Q: A tyrosine on one strand of the target is flanked by a leucine, a tyrosine and a phenylalanine from the starting minibinder. The target is a GNAT family acetyltransferase from Ilumatobacter, possibly just one domain of it.

Target sequence: MRAWPSDASVAHLIFTDHQHLPSRDELDDAIAHAIRKGARAIRTSAMFPGAADVVLADGFDVIDRLALLAFDLDTELPELRGEVQLGRLRPWHLTPCSQIDRESFGLLWGNSATSLRDIRHATPSSSSRVARSNDGIIGFAISGAAGDHGYLQRLAVRPDARRRGAGHDLVVDALRWMQRRSADQALVNTGVTNDAALSLYRSLGFVDLTDELVIAERRLT

Starting binder: MTEAERYRRNRIAALRAALAALEEEGVVYLPRFGEGDPGIDYPASPKTREEFREFWRRQLEEALR

Here is the predicted structure of the unmutated complex.
């Protein structure tokens, strides 16, 4: 168990194998430990439904639901539509990108410019791209890679620009970059209610790896 | 505490969490230093685990400098 990265007063409970259920004693020990450390809440990583049932029976509440999807990079990549201009995400783009991100994900899950910069440093290799129209930055993607895996860590497109294929081209560009890094599989997660992202990923050939995952939290104060 | 020192402390904590998840549990936790990221533990091949281990160890050493 660790502190939550964005709020040290929240203890983070991590499940390392979706098929390994915690015992009630293990869960109770984790809760007691978090209380002794003065945490105000204990929050899980994403869990498969079986583990969620165990945790929810112990006073946790669901706070989010996620899909995890994968793309097989040993297959032929989709074509770019070519209707937007792609380029490097430069330092002065972080503020406009943060605004697009917050418009897309809201206050709770939206990223500041500093948070977007930090996503770029979370993996050994990274690629940060913007999509432009004549009106400026209309979308961005931040990707990472290590070993056999690529990670589409963040994708956001202004709602009024979605019909121009910016999301399509940002994802294809990320997949091309991951392929150049010799990754075998690209991974992405998104909320199960993010119909625009899910539709985009599935149309490009991403497939669901697991059933819906759950994030849960228990208040301790 | 200054904003720069708070950022440094948060970065150290996040890197320690990522290394602990890797070393203790064999998973790649992609840390974020901002608002309420749910965090997802990705399964990882041995090759991917070794690359993240070296990467985060080096970043933690630099952050503690």
């Amino acid at each position: 168990m660790r502190a939550w990265p964005s709020d040290a007063s929240v203890a983070h409970l991590i499940f390392t194998d979706h098929q390994h259920l915690p015992s009630r004693d293990e869960l109770d020990d984790a809760i007691a430990h978090a209380i002794r450390k003065g945490a105000r809440a204990i929050r899980t990583s994403a869990m498969f439904p079986g583990a969620a049932d165990v945790v929810l029976a112990d006073g946790f509440d669901v706070i989010d639901r996620l899909a995890l999807l994968a793309f097989d990079l040993d297959t032929e990549l989709p074509e770019l539509r070519g209707e937007v201009q792609l380029g490097r995400l430069r330092p002065w783009h972080l503020t406009p990108c943060s605004q697009i991100d917050r418009e897309s994900f809201g206050l709770l899950w939206g990223n500041s410019a500093t948070s977007l910069r930090d996503i770029r440093h979370a993996t050994p290799s990274s690629s940060s791209r913007v999509a432009r129209s004549n009106d400026g930055i209309i979308g961005f993607a931040i990707s990472g890679a290590a070993g056999d895996h690529g990670y589409l860590q963040r994708l956001a497109v202004r709602p009024d620009a979605r019909r121009r294929g910016a999301g399509h081209d940002l994802v294809v560009d990320a997949l091309r970059w991951m392929q150049r890094r010799s990754a075998d599989q690209a991974l992405v997660n998104t909320g199960v209610t993010n119909d625009a992202a899910l539709s985009l990923y599935r149309s490009l050939g991403f497939v669901d790896l697991t059933d819906e995952l759950v994030i849960a939290e228990r208040r301790l104060t | 505490m200054t904003e720069a020192e708070r950022y440094r402390r948060n970065r150290i904590a996040a890197l320690r969490a990522a290394l602990a998840a890797l070393e203790e549990e064999g998973v790649v936790y992609l840390p974020r230093f901002g608002e309420g990221d749910p965090g997802i533990d990705y399964p990882a091949s041995p090759k991917t685990r070794e690359e993240f281990r070296e990467f985060w160890r080096r970043q933690l050493e630099e952050a503690l400098r």

How does the binder sit?

A: The structures here are models, so every effect on binding is a prediction and not a measurement. The binder has two helices joined by a long loop. Its L30, Y42 and F52 meet that tyrosine, the target's Y151. The loop lies across the target's strands, while helix 2 runs along target residues A122 to P124 and A146 to H149. Each step is compared with the best design so far, the reference.

Q: What do the binder replacements E25L and G36I do?

A: Predicted affinity rises, and this design becomes the reference. Neither old residue has a steady contact. L25, in helix 1, now rests against the target's T16, while I36 in the loop only grazes the target's R43 and W109. Added nonpolar contact may explain the gain, though neither replacement is tested alone.

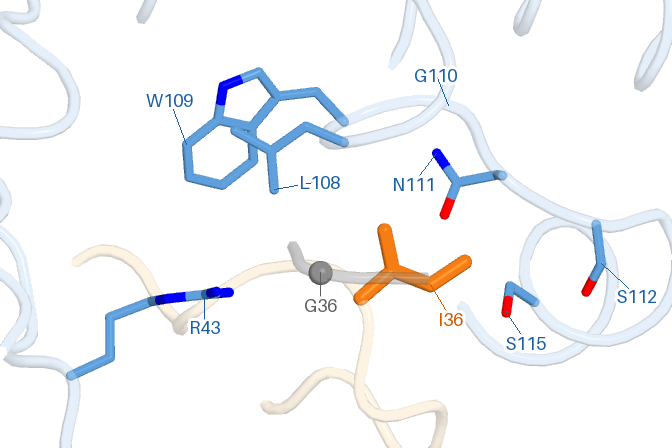
G36I near the target's R43 and W109, with the old side chain gray, the new one orange and target residues blue. Only one of the repeated predictions is pictured each time, with dashes for its possible hydrogen bonds; the text follows the consensus of the predictions, so the two can differ.

Q: What about Y7N with F55V?

A: The pair is predicted to impair binding severely. In helix 1, Y7 hydrogen bonds to the target's D118, and in helix 2, F55 covers target residues H121 to P124. The variant has no reliable pose, so its contacts are unknown, but the shorter side chains probably cannot reach as far.

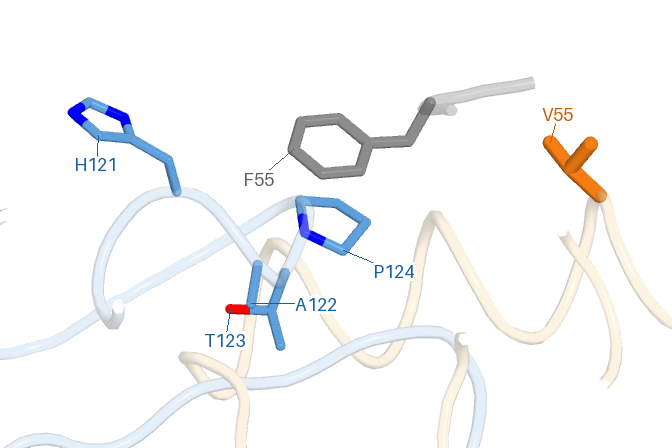
F55V laid onto the reference pose, beside target residues H121 to P124.

Q: And A13F with A17L, both in helix 1?

A: These are predicted to be beneficial and carry forward. The alanines offer little beyond A17 brushing the target's I14. F13 now lies along target residues R2 to P5, and L17 meets R2, W4 and I14, so the larger side chains plausibly bury more surface. The binder's E35 also gains a hydrogen bond to the target's S115.

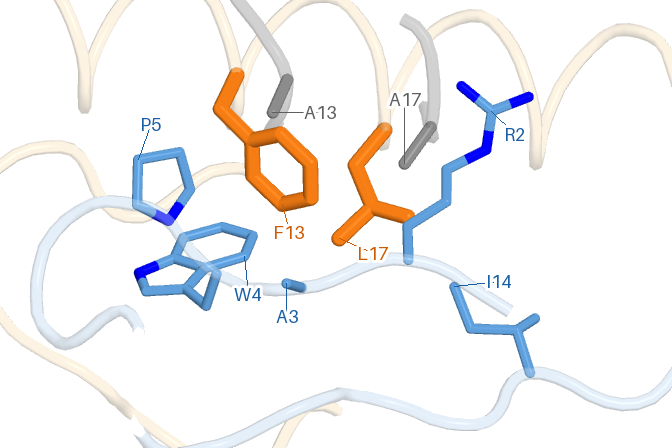
A13F and A17L beside the target's R2, A3, W4, P5 and I14.

Q: How do I40Y and T48I fare?

A: Predicted affinity falls sharply, so the reference stands. In the loop, I40 touches the target's A46, L66, N189 and L213, whereas Y40 keeps only L66 and N189. In helix 2, T48 hydrogen bonds to the target's H149 and the backbone of A146 and D148. Isoleucine has no hydroxyl and merely leans on H149. Either bulkier residue may fit poorly.

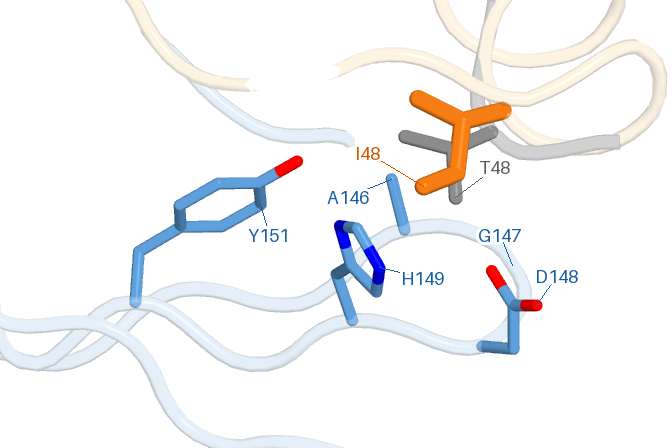
T48I beside target residues A146 to H149 and Y151.

Q: What happens with E35K, Y42L and F52Y?

A: They are predicted to be strongly deleterious and are dropped. K35 trades the glutamate's hydrogen bonds to the target's S112 and S115 for one to the G110 backbone. L42 keeps the target's L68 and L187 but loses Y151 and the hydrogen bond to N189. Y52 also loses Y151. Weaker packing around that tyrosine is a plausible cause, though not an isolated one.

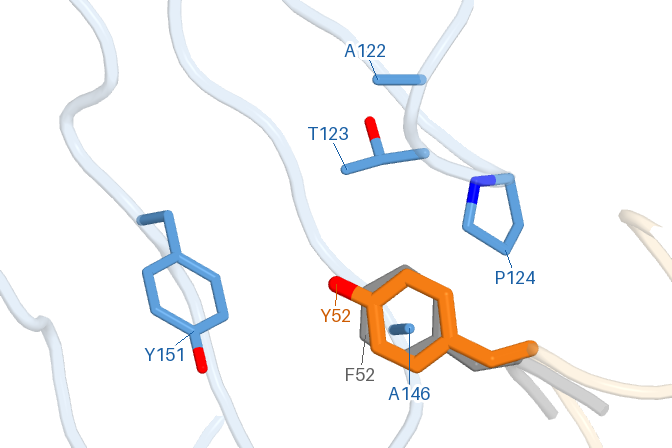
F52Y beside the target's T123, P124, A146 and Y151.

Q: What about G39P, T48S and F55H?

A: This step is predicted to improve binding and gives a new reference. Where glycine hardly touched the target, P39 sits against its I14 and S45 and forms a backbone hydrogen bond with A46, perhaps helped by a stiffer loop. H55 stays against the target's T123 and P124 and adds hydrogen bonds to the backbone of H121 and T123. S48 keeps contact with A146 but loses the threonine's hydrogen bonds, so those appear dispensable in this combination.

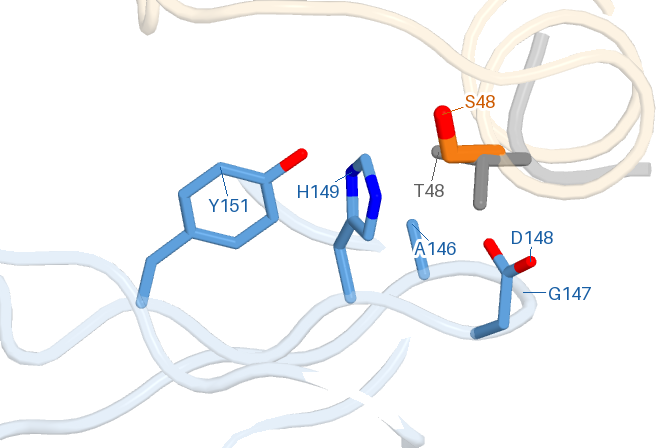
T48S beside target residues A146 to H149 and Y151.

Q: And Y7I with F52L?

A: Predicted affinity falls steeply, and no dependable pose emerges. Isoleucine cannot make Y7's hydrogen bond to the target's D118. Leucine may underfill the space F52 occupies among the target's T123, P124, A146 and Y151. The reference keeps both rings.

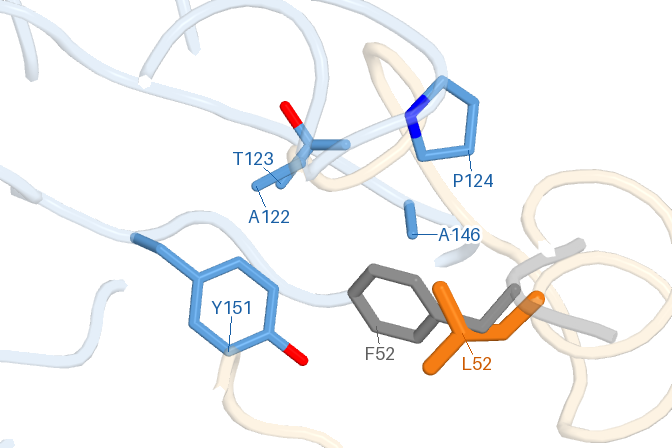
F52L laid onto the reference pose, near the target's T123, P124, A146 and Y151.

Q: What do A20G, E51M and Q59Y do?

A: They are predicted to impair binding greatly, and the model cannot place the variant with confidence. In helix 2, E51 and Q59 hydrogen bond to the target's backbone at G147 and H121, and the replacements may forfeit both bonds. A20 has no steady contact, but glycine could destabilize helix 1. None is kept.

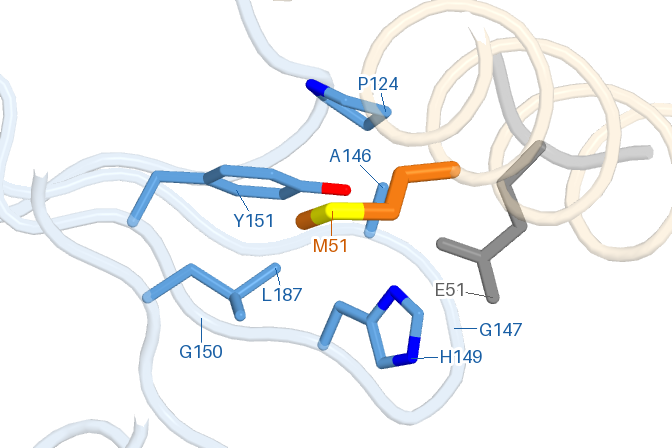
E51M laid onto the reference pose, near the target's P124, A146 and G147.

Q: How about F33Y, H55D and Q59E?

A: The set is predicted to be highly deleterious, with the pose again uncertain. The loop's F33 lies against the target's D118 and H121, while H55 and Q59 bond to backbone at H121. Aspartate and glutamate are normally charged and cannot donate hydrogen bonds to backbone carbonyls, which may explain the loss. The reference is unchanged.

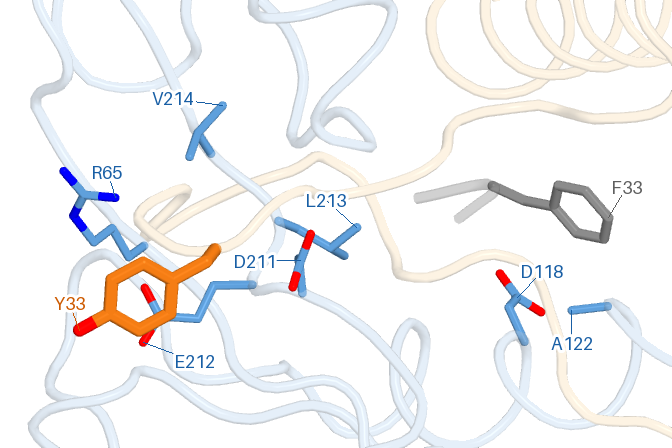
F33Y laid onto the reference pose, near the target's D118 and A122.

Q: And R32Q with E51Y?

A: Predicted affinity falls, so neither stays. R32 reaches from the loop to the target's I119 and hydrogen bonds to Q153, but the shorter glutamine holds no steady contact. Y51 still lies on the target's A146 and G147, without the glutamate's backbone hydrogen bond. Both losses could contribute.

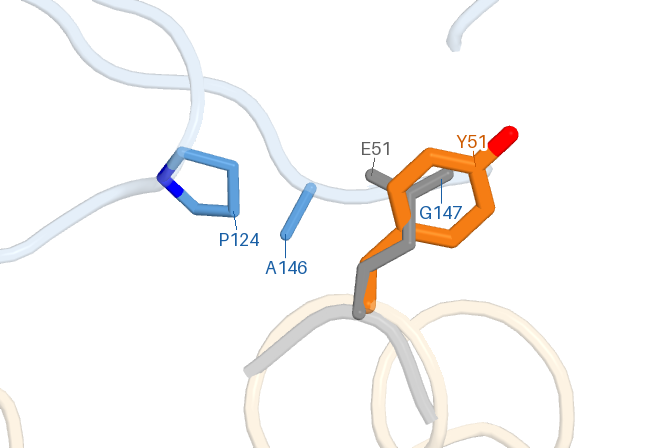
E51Y beside the target's P124, A146 and G147.

Q: What follows from E35L and S45E in the loop?

A: They are predicted to impair binding heavily, leave no trustworthy pose and are set aside. In this reference E35 only skims the target's G110, N111 and S115. The binder's S45 hydrogen bonds to the target's D148, so a glutamate there would probably swap that bond for charge repulsion.

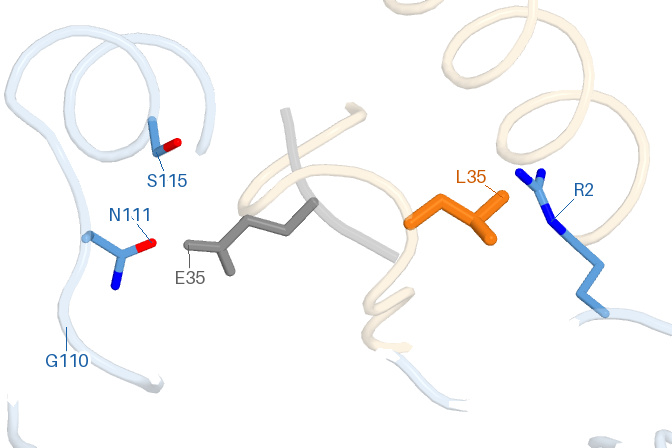
E35L laid onto the reference pose, near the target's G110, N111 and S115.

Q: What about P31F, R32M and D41Q?

A: Predicted affinity falls a long way, and the reference holds. F31 scarcely reaches the target's A122, where proline sat snugly. M32 keeps the target's I119 and adds N111 but loses the hydrogen bond to Q153. Q41 meets the target's F48 as aspartate did. The binder's P39 also loses its backbone bond to the target's A46, suggesting a disturbed loop.

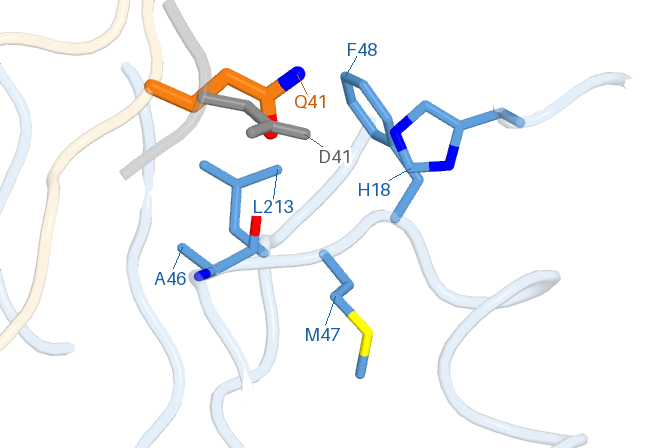
D41Q beside the target's A46, M47 and F48.

Q: And E24K, L25Q and P43K?

A: This step is predicted to be neutral and is not adopted. K24 has a looser hold than glutamate on the target's T16. L25 spans target residues F15 to H18, whereas Q25 meets D17 and Q19. K43 gives up the proline's contact with the target's L187 and just brushes H149. The pose shifts, and the binder's V27 and Y29 pick up the target's H18, which may offset the losses.

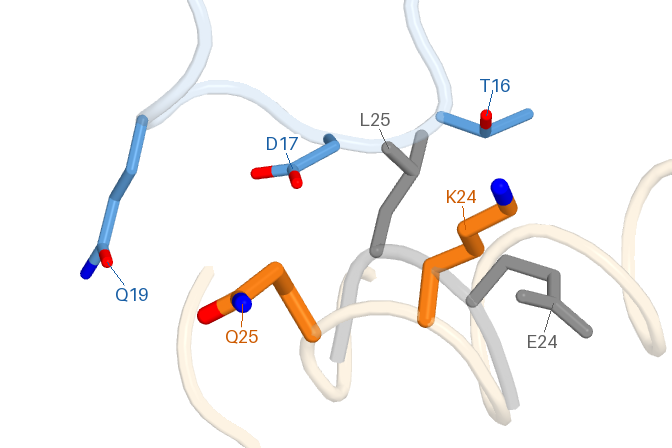
L25Q and E24K near the target's T16, D17 and Q19, with the old binder laid onto the new pose.

Q: How do F13E and Y42F fare?

A: They are predicted to be very deleterious and are discarded. F13 has no steady contact in this reference, and E13 only grazes the target's R2, so contacts explain little there. F42 keeps the target's L68, Y151 and L187 and adds V188, but loses the hydrogen bond to N189. That points to the tyrosine's hydroxyl, although F13E may share the cost.

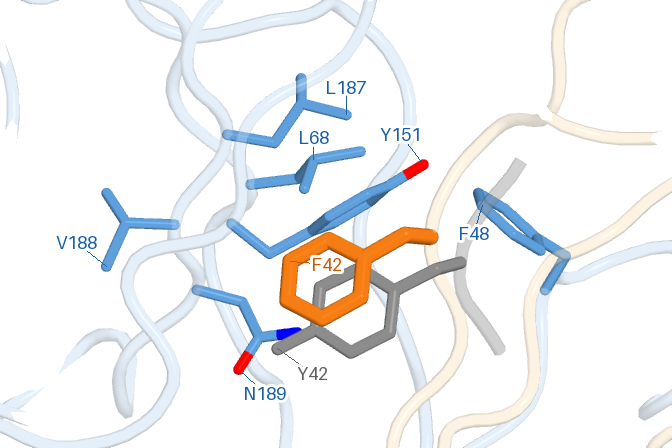
Y42F among the target's L68, Y151, L187, V188 and N189.

Q: What about E24S, L25T and I40L?

A: Predicted affinity falls, so the reference remains. S24 gains a hydrogen bond to the backbone of the target's T16, but T25 loses the leucine's hold on F15 to H18 and hardly reaches Q19. L40 retains the target's A46 and L66 but loses N189. The lost packing seems to outweigh the new bond.

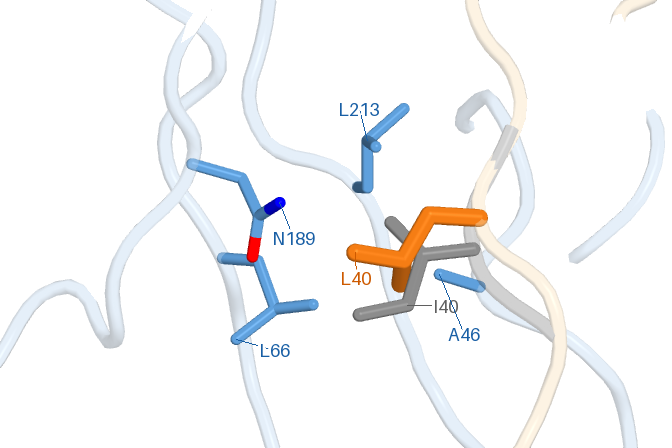
I40L beside the target's A46, L66, N189 and L213.

Q: And E24P with L25A?

A: These are predicted to impair binding severely, with no credible pose. Proline may distort helix 1 where E24 meets the target's T16, and alanine is probably too short to cover F15 to H18 as L25 does.

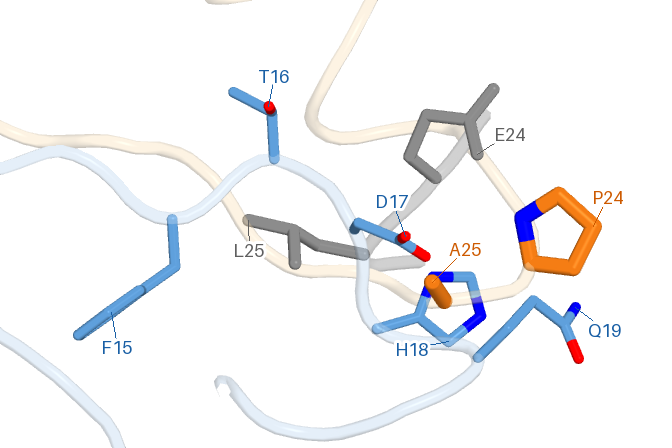
L25A and E24P laid onto the reference pose, beside target residues F15 to Q19.

Q: Which design comes out best?

A: It is the one carrying A13F, A17L, E25L, G36I, G39P, T48S and F55H. Its predicted affinity is far above that of the start, and its modelled interface is confident.

Final binder: MTEAERYRRNRIFALRLALAALEELGVVYLPRFGEIDPPIDYPASPKSREEFREHWRRQLEEALR

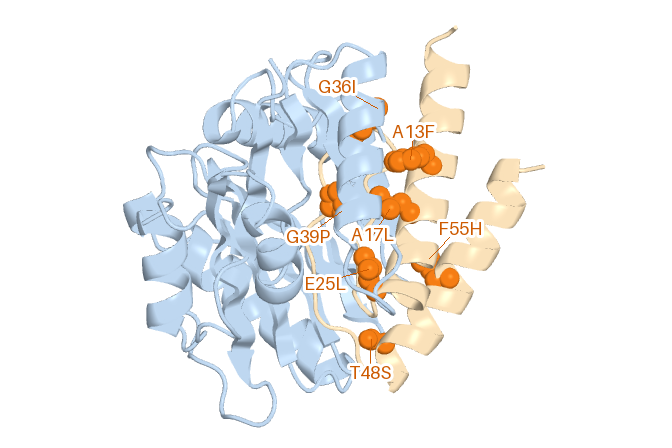
The final complex, with the target pale blue, the binder pale orange and side chains that differ from the start as orange spheres.

Q: What does this target want from a binder?

A: The replacements all come in groups, so preferences at single positions are inferences. The predictions favor tyrosine at binder position 42 and phenylalanine at 52 around the target's Y151, with the Y42 hydroxyl bonding to N189. In the loop they favor proline at 39 and isoleucine at 40 by the target's A46, and arginine at 32 reaching Q153.

Along helix 2 they favor a small residue at 48, and E51, H55 and Q59 bonding to the target's backbone. In helix 1 they favor Y7 against the target's D118, leucine at 17 by I14, and a long side chain at 25, where glutamine is tolerated in a shifted pose.

They disfavor shrinking the binder's aromatic residues at 7, 42, 52 and 55, adding bulk at 40 and 48, placing acids by the target's D148 or H121 backbone, and putting glycine or proline into helix 1.